# Editing a nanobody against an NLP/P60 family protein

The target is an NLP/P60 family secreted protein from Actinomycetes.

Target sequence: MGGDGPGSYDCSGLTQAAWRSAGVSLPRTTYTQINAGTRVPRSGLAPGDLVFFYSGVSHVGLYIGGGKMIHAPRPGAPVRVAPIDEMPFAGATRPA

Starting nanobody, numbered sequentially along the chain: QVQLVESGGGLVQAGGSLRLSCAASGSTDGILFSGWYRQAPGKQRDFLAVIHSNGLPFYADSVKGRFTISRDNAKNTAYLQMNSLKVEDTAVYYCAAFAASRGFKIYWGQGTQVTVSS

Modelled complex:
């Protein structure tokens, strides 16, 4: 079970929480989040960008630089840092 | 705006320890994560550790078990305790703050040099 609480998120709930503190209301799902900003090529990633994975756009993380992201790997799992090359890249978006 | 000032860098012998500090000032209540990066000459800036404002830390595999990130919310300060230092840890160390109070922004410190001698 994913959640919005401290230290427990699903993948799009984490990105939503991060950007909500910036005054940006992201949509709830990965599928809608990928369209909630300016598309960014992989070569142009900057910390704060949303990175999306799999052909079904089923996963999202928060890019932190150095080829790494912060993400909730599944509902209820601890938020962790991972390389963005760990999963098949599907796109990136800069919400603001 | 957030301003970050690193301190605690310097020269240390291999096997030694250093504690880096990153003092944040300005609009600090919007900081979601505080982090540490390093950059050796000719290399990309590498992620080391990040800590959520709720205290939950995350580490790069290369430093897990040797480095500890922590924070003092009352002082708006993040720390990186570096133990068992090796010559390959020589780099400029940068503090970062991932802030979200007025648009999502990443703030960087000026960097502090850490040199590990054999």
């Amino acid at each position: 079970m994913g959640g919005d609480g401290p230290g427990s998120y699903d993948c799009s709930g984490l990105t939503q929480a991060a950007w909500r503190s910036a005054g940006v209301s992201l949509p709830r799902t990965t599928y809608t989040q990928i369209n909630a900003g300016t598309r960014v090529p992989r070569s142009g990633l900057a910390p704060g960008d949303l990175v999306f994975f799999y052909s079904g756009v089923s996963h999202v993380g928060l890019y932190i630089g150095g080829g790494k992201m912060i993400h909730a790997p599944r509902p209820g799992a601890p938020v962790r840092v991972a390389p963005i090359d760990e999963m098949p890249f599907a796109g990136a978006t800069r919400p603001a | 705006q957030v301003q970050l000032v690193e301190s605690g860098g310097g020269l240390v012998q291999a096997g030694g320890s250093l504690r880096l500090s990153c003092a944040a000032s300005g609009s600090t209540d919007g900081i979601l994560f505080s982090g540490w990066y390093r950059q050796a000459p000719g290399k990309q800036r590498d992620f080391l550790a990040v800590i959520h404002s709720n205290g939950l830390p995350f580490y790069a595999d290369s430093v897990k078990g040797r480095f500890t990130i922590s924070r003092d919310n009352a002082k708006n300060t993040a720390y990186l305790q570096m133990n068992s230092l090796k010559v390959e840890d020589t780099a400029v160390y940068y503090c970062a703050a991932f802030a979200a109070s007025r648009g999502f922004k990443i703030y960087w410190g000026q960097g502090t040099q850490v040199t590990v001698s054999s």

All structures and binding changes here are computed predictions, not laboratory observations.

## Trial 1: F33Y+G103Y

Binder Phe33 (CDR1) and Gly103 (CDR3) have no assignable contacts, because the starting design cannot be placed reliably. Predicted binding by the variant surpasses that of the start, making it the baseline, the best design so far. Tyr33 meets target Ile70 and Tyr103 meets target Gln33. Either contact may help settle the pose.

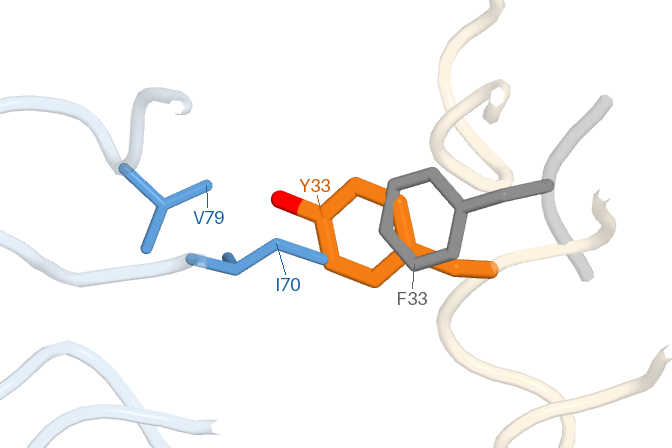
F33Y near target Ile70 and Val79, with the old side chain gray, the new one orange and target residues blue. These views use one predicted model apiece and draw its polar contacts as dashes; the text follows the consensus of the predictions, so the two can differ.

## Trial 2: A100Q+F104E

In CDR3, Ala100 grazes target Leu26, while Phe104 lies against target Gly48 and Leu62 and hydrogen-bonds through its backbone to Gln33. Following these edits, the target is expected to be bound far worse than by the baseline. No reliable pose emerges, perhaps because charged glutamate suits that nonpolar surface poorly.

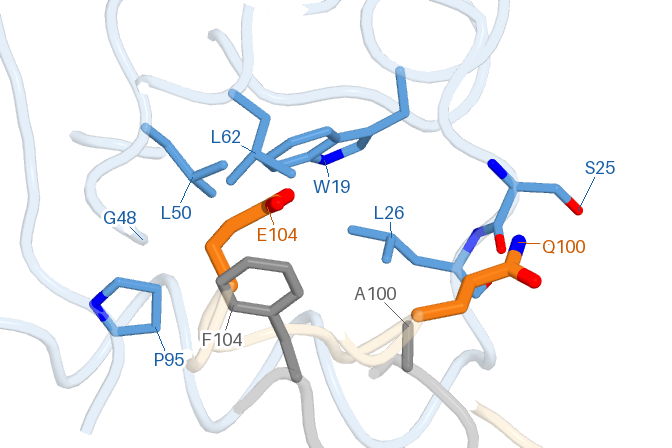
A100Q+F104E overlaid on the baseline pose, near target Leu26, Gly48 and Leu62.

## Trial 3: Y33Q+S101R+Y103F

Binder Tyr33 and Tyr103 contact target Ile70 and Gln33 respectively, and Ser101 (CDR3) brushes target Pro27. In the model, these edits hurt binding greatly. The placement becomes uncertain. Losing the ring at 33 or crowding in arginine could be responsible.

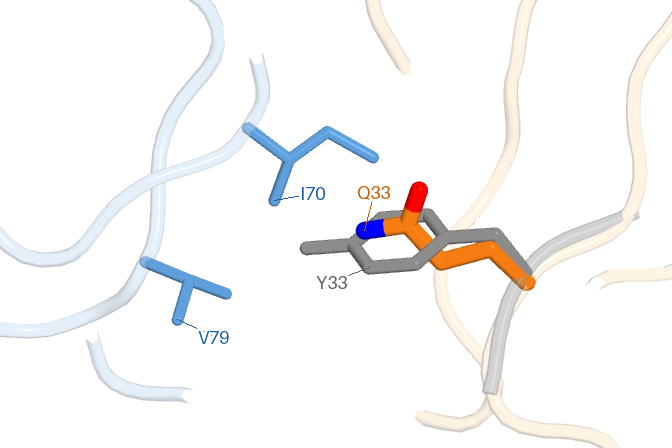
Y33Q overlaid on the baseline pose, near target Ile70 and Val79.

## Trial 4: Y33M+F58V

Binder Tyr33 rests on target Ile70, and Phe58 (CDR2) on target Arg80 and Val81. The variant's predicted affinity is lower than the baseline's. Its contacts cannot be assigned, but both edits remove flat rings that probably provide useful packing.

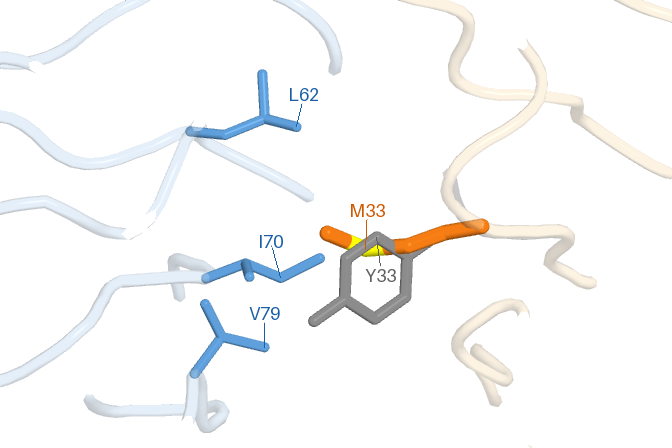
Y33M overlaid on the baseline pose, near target Leu62, Ile70 and Val79.

## Trial 5: H52M+F58L

In CDR2, His52 skims target Val79 and Phe58 contacts target Arg80 and Val81. Computed binding trails far behind that of the baseline. No dependable pose remains. This target stretch may prefer rings to aliphatic chains, though neither edit is tested alone.

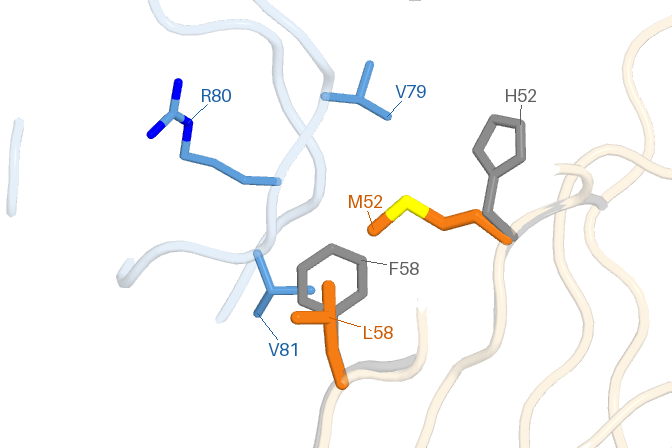
H52M+F58L overlaid on the baseline pose, near target Val79, Arg80 and Val81.

## Trial 6: Y33D+F98Y

Binder Tyr33 touches target Ile70, and Phe98 (CDR3) sits against target Leu62 and Ile64. After these edits, the target is predicted to be bound much more weakly. The pose is unresolved, plausibly because both edits bring polar groups to hydrophobic side chains.

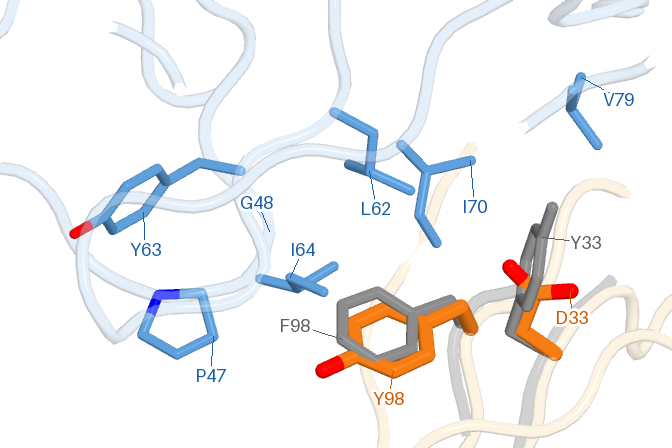
Y33D+F98Y overlaid on the baseline pose, near target Leu62, Ile64 and Ile70.

## Trial 7: F98H

Binder Phe98, which contacts target Leu62 and Ile64, now changes alone. The edit hurts modelled binding. The pose shifts, and His98 meets target Ile70 instead. A smaller, more polar ring probably covers the hydrophobic patch less well.

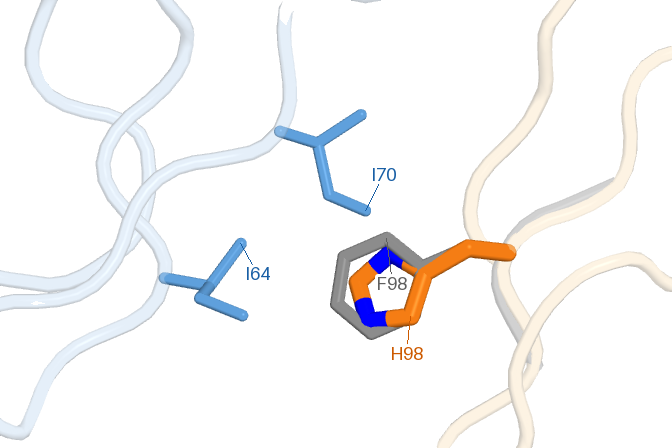
F98H near target Ile64 and Ile70, with the old binder overlaid on the new pose.

## Trial 8: Y33F+Y103Q

The two binder tyrosines touch target Ile70 and Gln33 respectively. Compared with the baseline, the variant's computed affinity is far lower. No trustworthy pose shows whether the lost hydroxyl at 33 or the lost ring at 103 matters more.

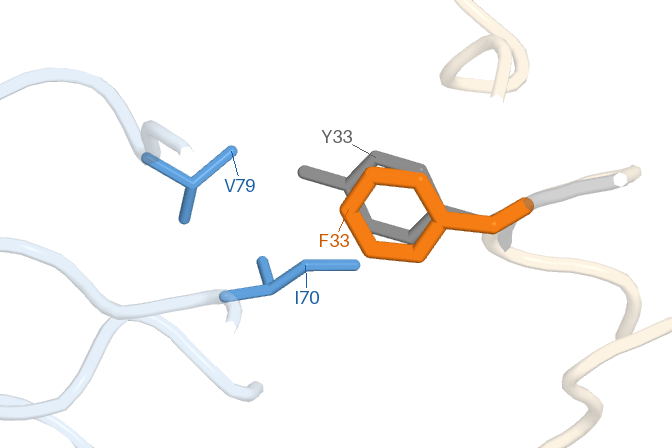
Y33F overlaid on the baseline pose, near target Ile70 and Val79.

## Trial 9: I106K

Ile106 (CDR3) leans on target Pro47 and Gly48. Predicted binding by the variant falls short of the baseline's. In a shifted pose, Lys106 keeps the Gly48 contact and hydrogen-bonds to the Pro47 backbone. That bond may not repay the cost of partly removing a charge from water.

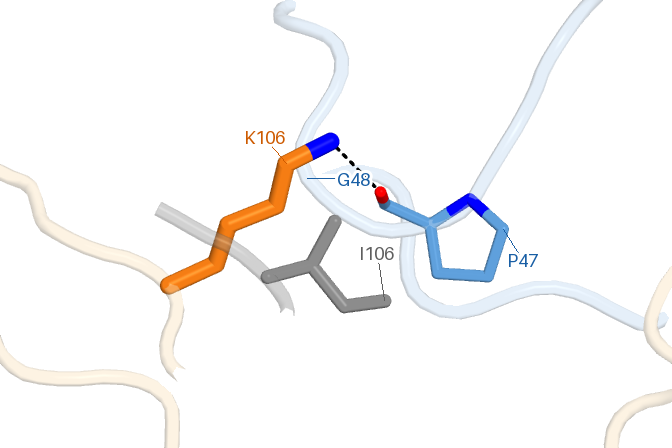
I106K beside target Pro47 and Gly48.

## Trial 10: Y33V

Binder Tyr33 again starts against target Ile70. Following this single edit, the target is expected to be bound less well. The variant finds no convincing pose, suggesting that short, branched valine cannot replace the reach of a ring.

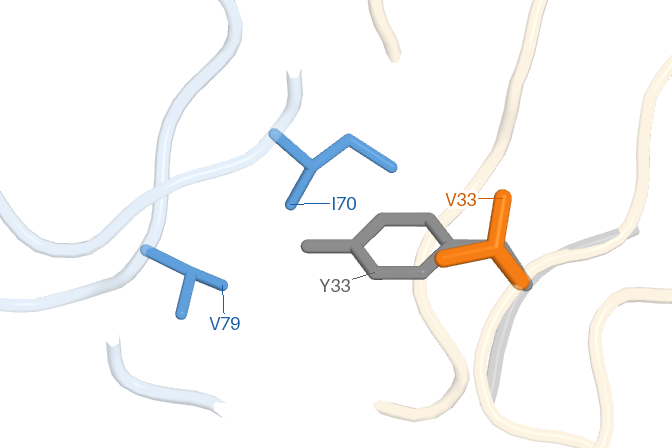
Y33V overlaid on the baseline pose, near target Ile70 and Val79.

## Trial 11: F98G+F104I

Both binder phenylalanines contact target Leu62, with Phe98 also reaching Ile64 and Phe104 reaching Gly48 and Gln33. These edits severely hurt computed binding. The binder cannot be placed with confidence, likely because much of its hydrophobic contact surface is gone.

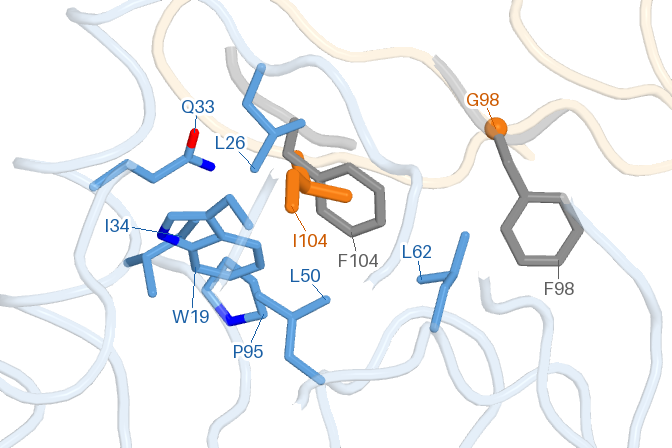
F98G+F104I overlaid on the baseline pose, near target Gln33, Leu50 and Leu62.

## Trial 12: I106V

Binder Ile106 contacts target Pro47 and Gly48. The variant's predicted affinity is higher than the baseline's, so I106V is carried forward. Val106 retains only the Gly48 contact. The contacts do not explain the gain, although a smaller side chain might let its neighbors settle closer.

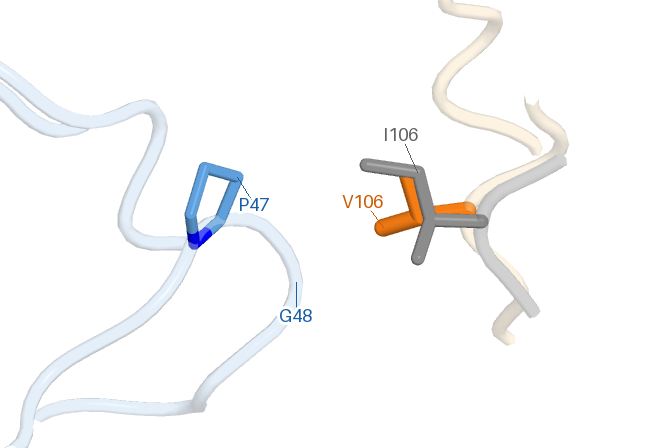
I106V beside target Pro47 and Gly48.

## Trial 13: F98L+S101F

Binder Phe98 now touches target Pro47, Leu62 and Ile64, while Ser101 grazes target Pro27. Modelled binding lags far behind the baseline's. No clear pose results. Leucine may underfill the space at 98, or position 101 may not accommodate bulk.

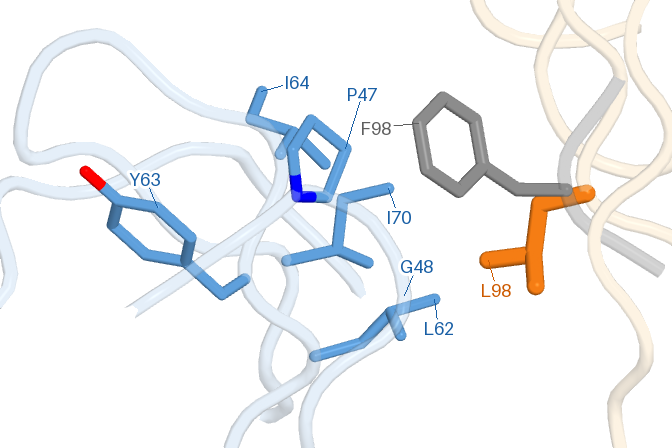
F98L overlaid on the baseline pose, near target Pro47, Leu62 and Ile64.

## Trial 14: L32R+F58Y+R102S

Leu32 (CDR1) contacts target Trp19, binder Phe58 contacts target Lys68 and Val81, and the backbone of Arg102 (CDR3) hydrogen-bonds to target Thr29. Following these edits, the target is predicted to be bound better, and all three enter the baseline.

Arg32 lies against target Val79, Tyr58 keeps the same partners, and Ser102 only brushes target Ser25, Leu26, Pro27 and Thr30. The unedited binder Tyr33 gains contacts with target Val79 and Arg80, plus a hydrogen bond to the Val81 backbone. Closer engagement of this stretch may explain the gain, but no single edit can be credited.

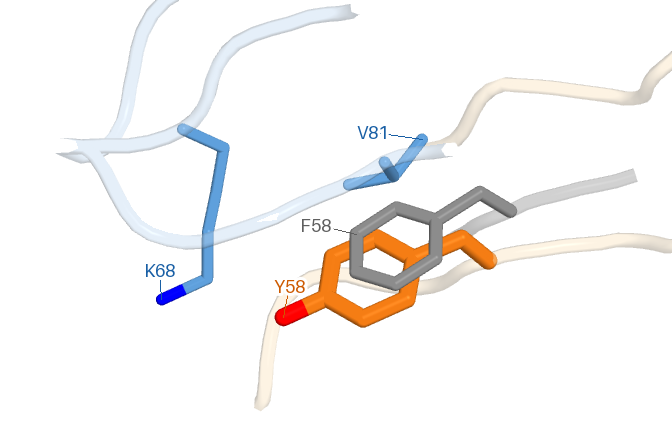
F58Y beside target Lys68 and Val81.

## Trial 15: Y103D

Binder Tyr103 now only skims target Leu26 and Thr30. The edit neither helps nor hurts predicted binding appreciably, and the baseline stays. Asp103 makes no persistent target contact, so this position seems peripheral in the current pose.

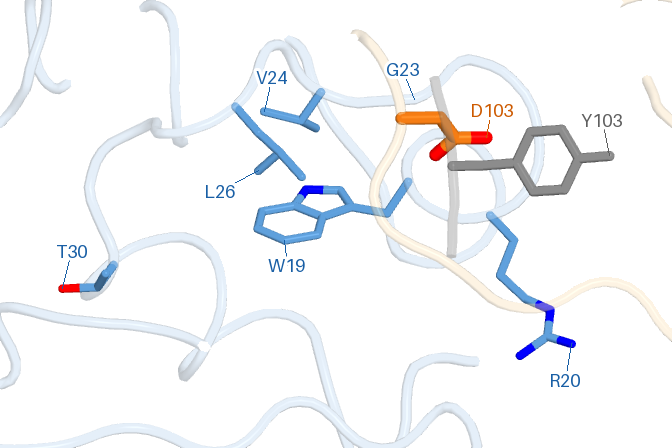
Y103D with target Trp19, Leu26 and Thr30.

## Trial 16: Y33F

Binder Tyr33 contacts target Ile70, Val79, Arg80 and Val81, and hydrogen-bonds to the Val81 backbone. The variant's computed affinity is about the same as the baseline's, so tyrosine stays. Phe33 keeps the packing without the hydrogen bond, and binder Tyr58 loses touch with target Lys68. The ring apparently matters more than its hydroxyl here.

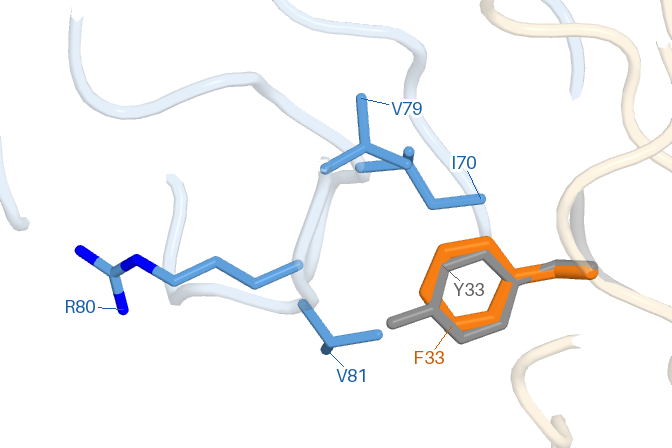
Y33F among target Ile70, Val79, Arg80 and Val81.

## Trial 17: Y103F+F104Y

Binder Tyr103 lightly touches target Leu26 and Thr30, while Phe104 rests on target Leu50, Val60, Gly61 and Leu62. Predicted binding surpasses that of the baseline, and both edits are kept. Phe103 grazes target Gln33. Tyr104 keeps its partners except Gly61 and hydrogen-bonds to Gln33 through its backbone. Since that bond does not use the new hydroxyl, the benefit may come from how the pair seats the loop.

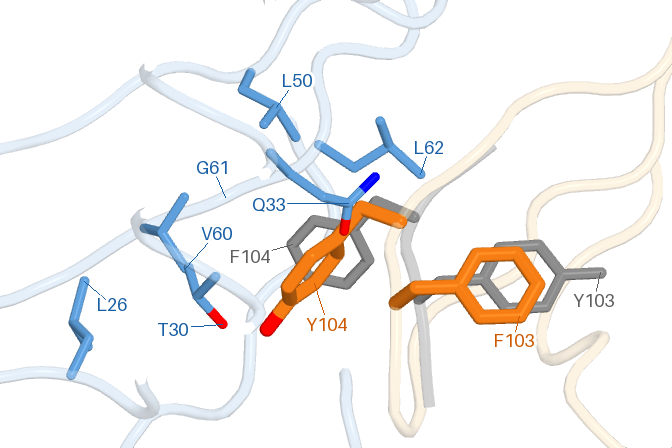
Y103F+F104Y near target Gln33, Leu50, Val60 and Leu62.

## Trial 18: Y33H+Y58L

Binder Tyr33 engages target Ile70 and Val79 through Val81, and Tyr58 engages target Lys68 and Val81. After these edits, the target is expected to be bound worse than by the baseline. His33 loses both packing and hydrogen bonding with Val81. Leu58 keeps the same partners, but binder framework residue Phe47 loses target Ile64. The smaller side chains probably fill the interface less completely.

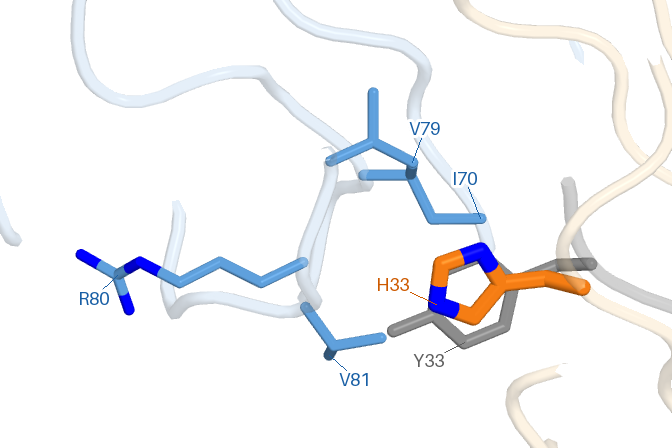
Y33H among target Ile70, Val79, Arg80 and Val81.

## What this target wants from a binder

The best design comes from trial 17 and carries L32R+F33Y+F58Y+R102S+G103F+F104Y+I106V. It is predicted to bind far better than the start, with a confidently modelled interface.

Final sequence: QVQLVESGGGLVQAGGSLRLSCAASGSTDGIRYSGWYRQAPGKQRDFLAVIHSNGLPYYADSVKGRFTISRDNAKNTAYLQMNSLKVEDTAVYYCAAFAASSFYKVYWGQGTQVTVSS

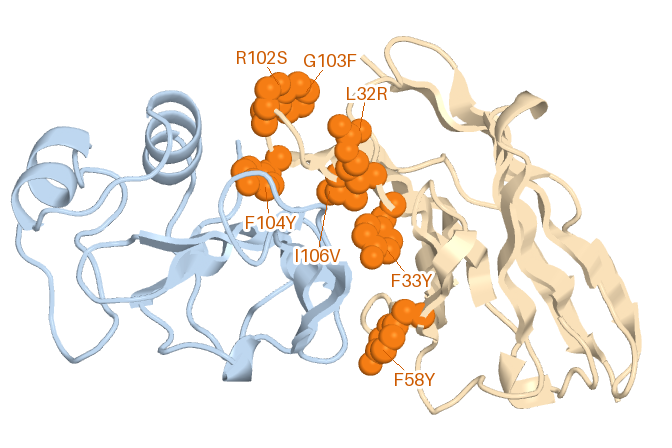
The final complex, with the target pale blue, the binder pale orange and side chains that differ from the start as orange spheres.

The predictions favor aromatic side chains against the target's hydrophobic strands. Binder position 98 does best with phenylalanine, covering target Leu62, Ile64 and Ile70. Position 33 takes tyrosine or phenylalanine against target Ile70 and Val79 through Val81. The same rings suit position 104, on target Leu50, Val60 and Leu62, and position 58, on target Lys68 and Val81, although neither position is edited alone.

Around this core, position 106 favors small, nonpolar valine beside target Gly48, and binder His52 hydrogen-bonds to the backbone of target Val79. Framework residues Tyr37, Phe47 and Trp108 together cover target Pro47, Ile64 and Gly65.

The predictions disfavor replacing the core rings with aliphatic, smaller polar or charged side chains. Charge is tolerated at the periphery, as at binder position 103 in the later pose, but lysine at 106 lowers predicted binding even though it adds a hydrogen bond.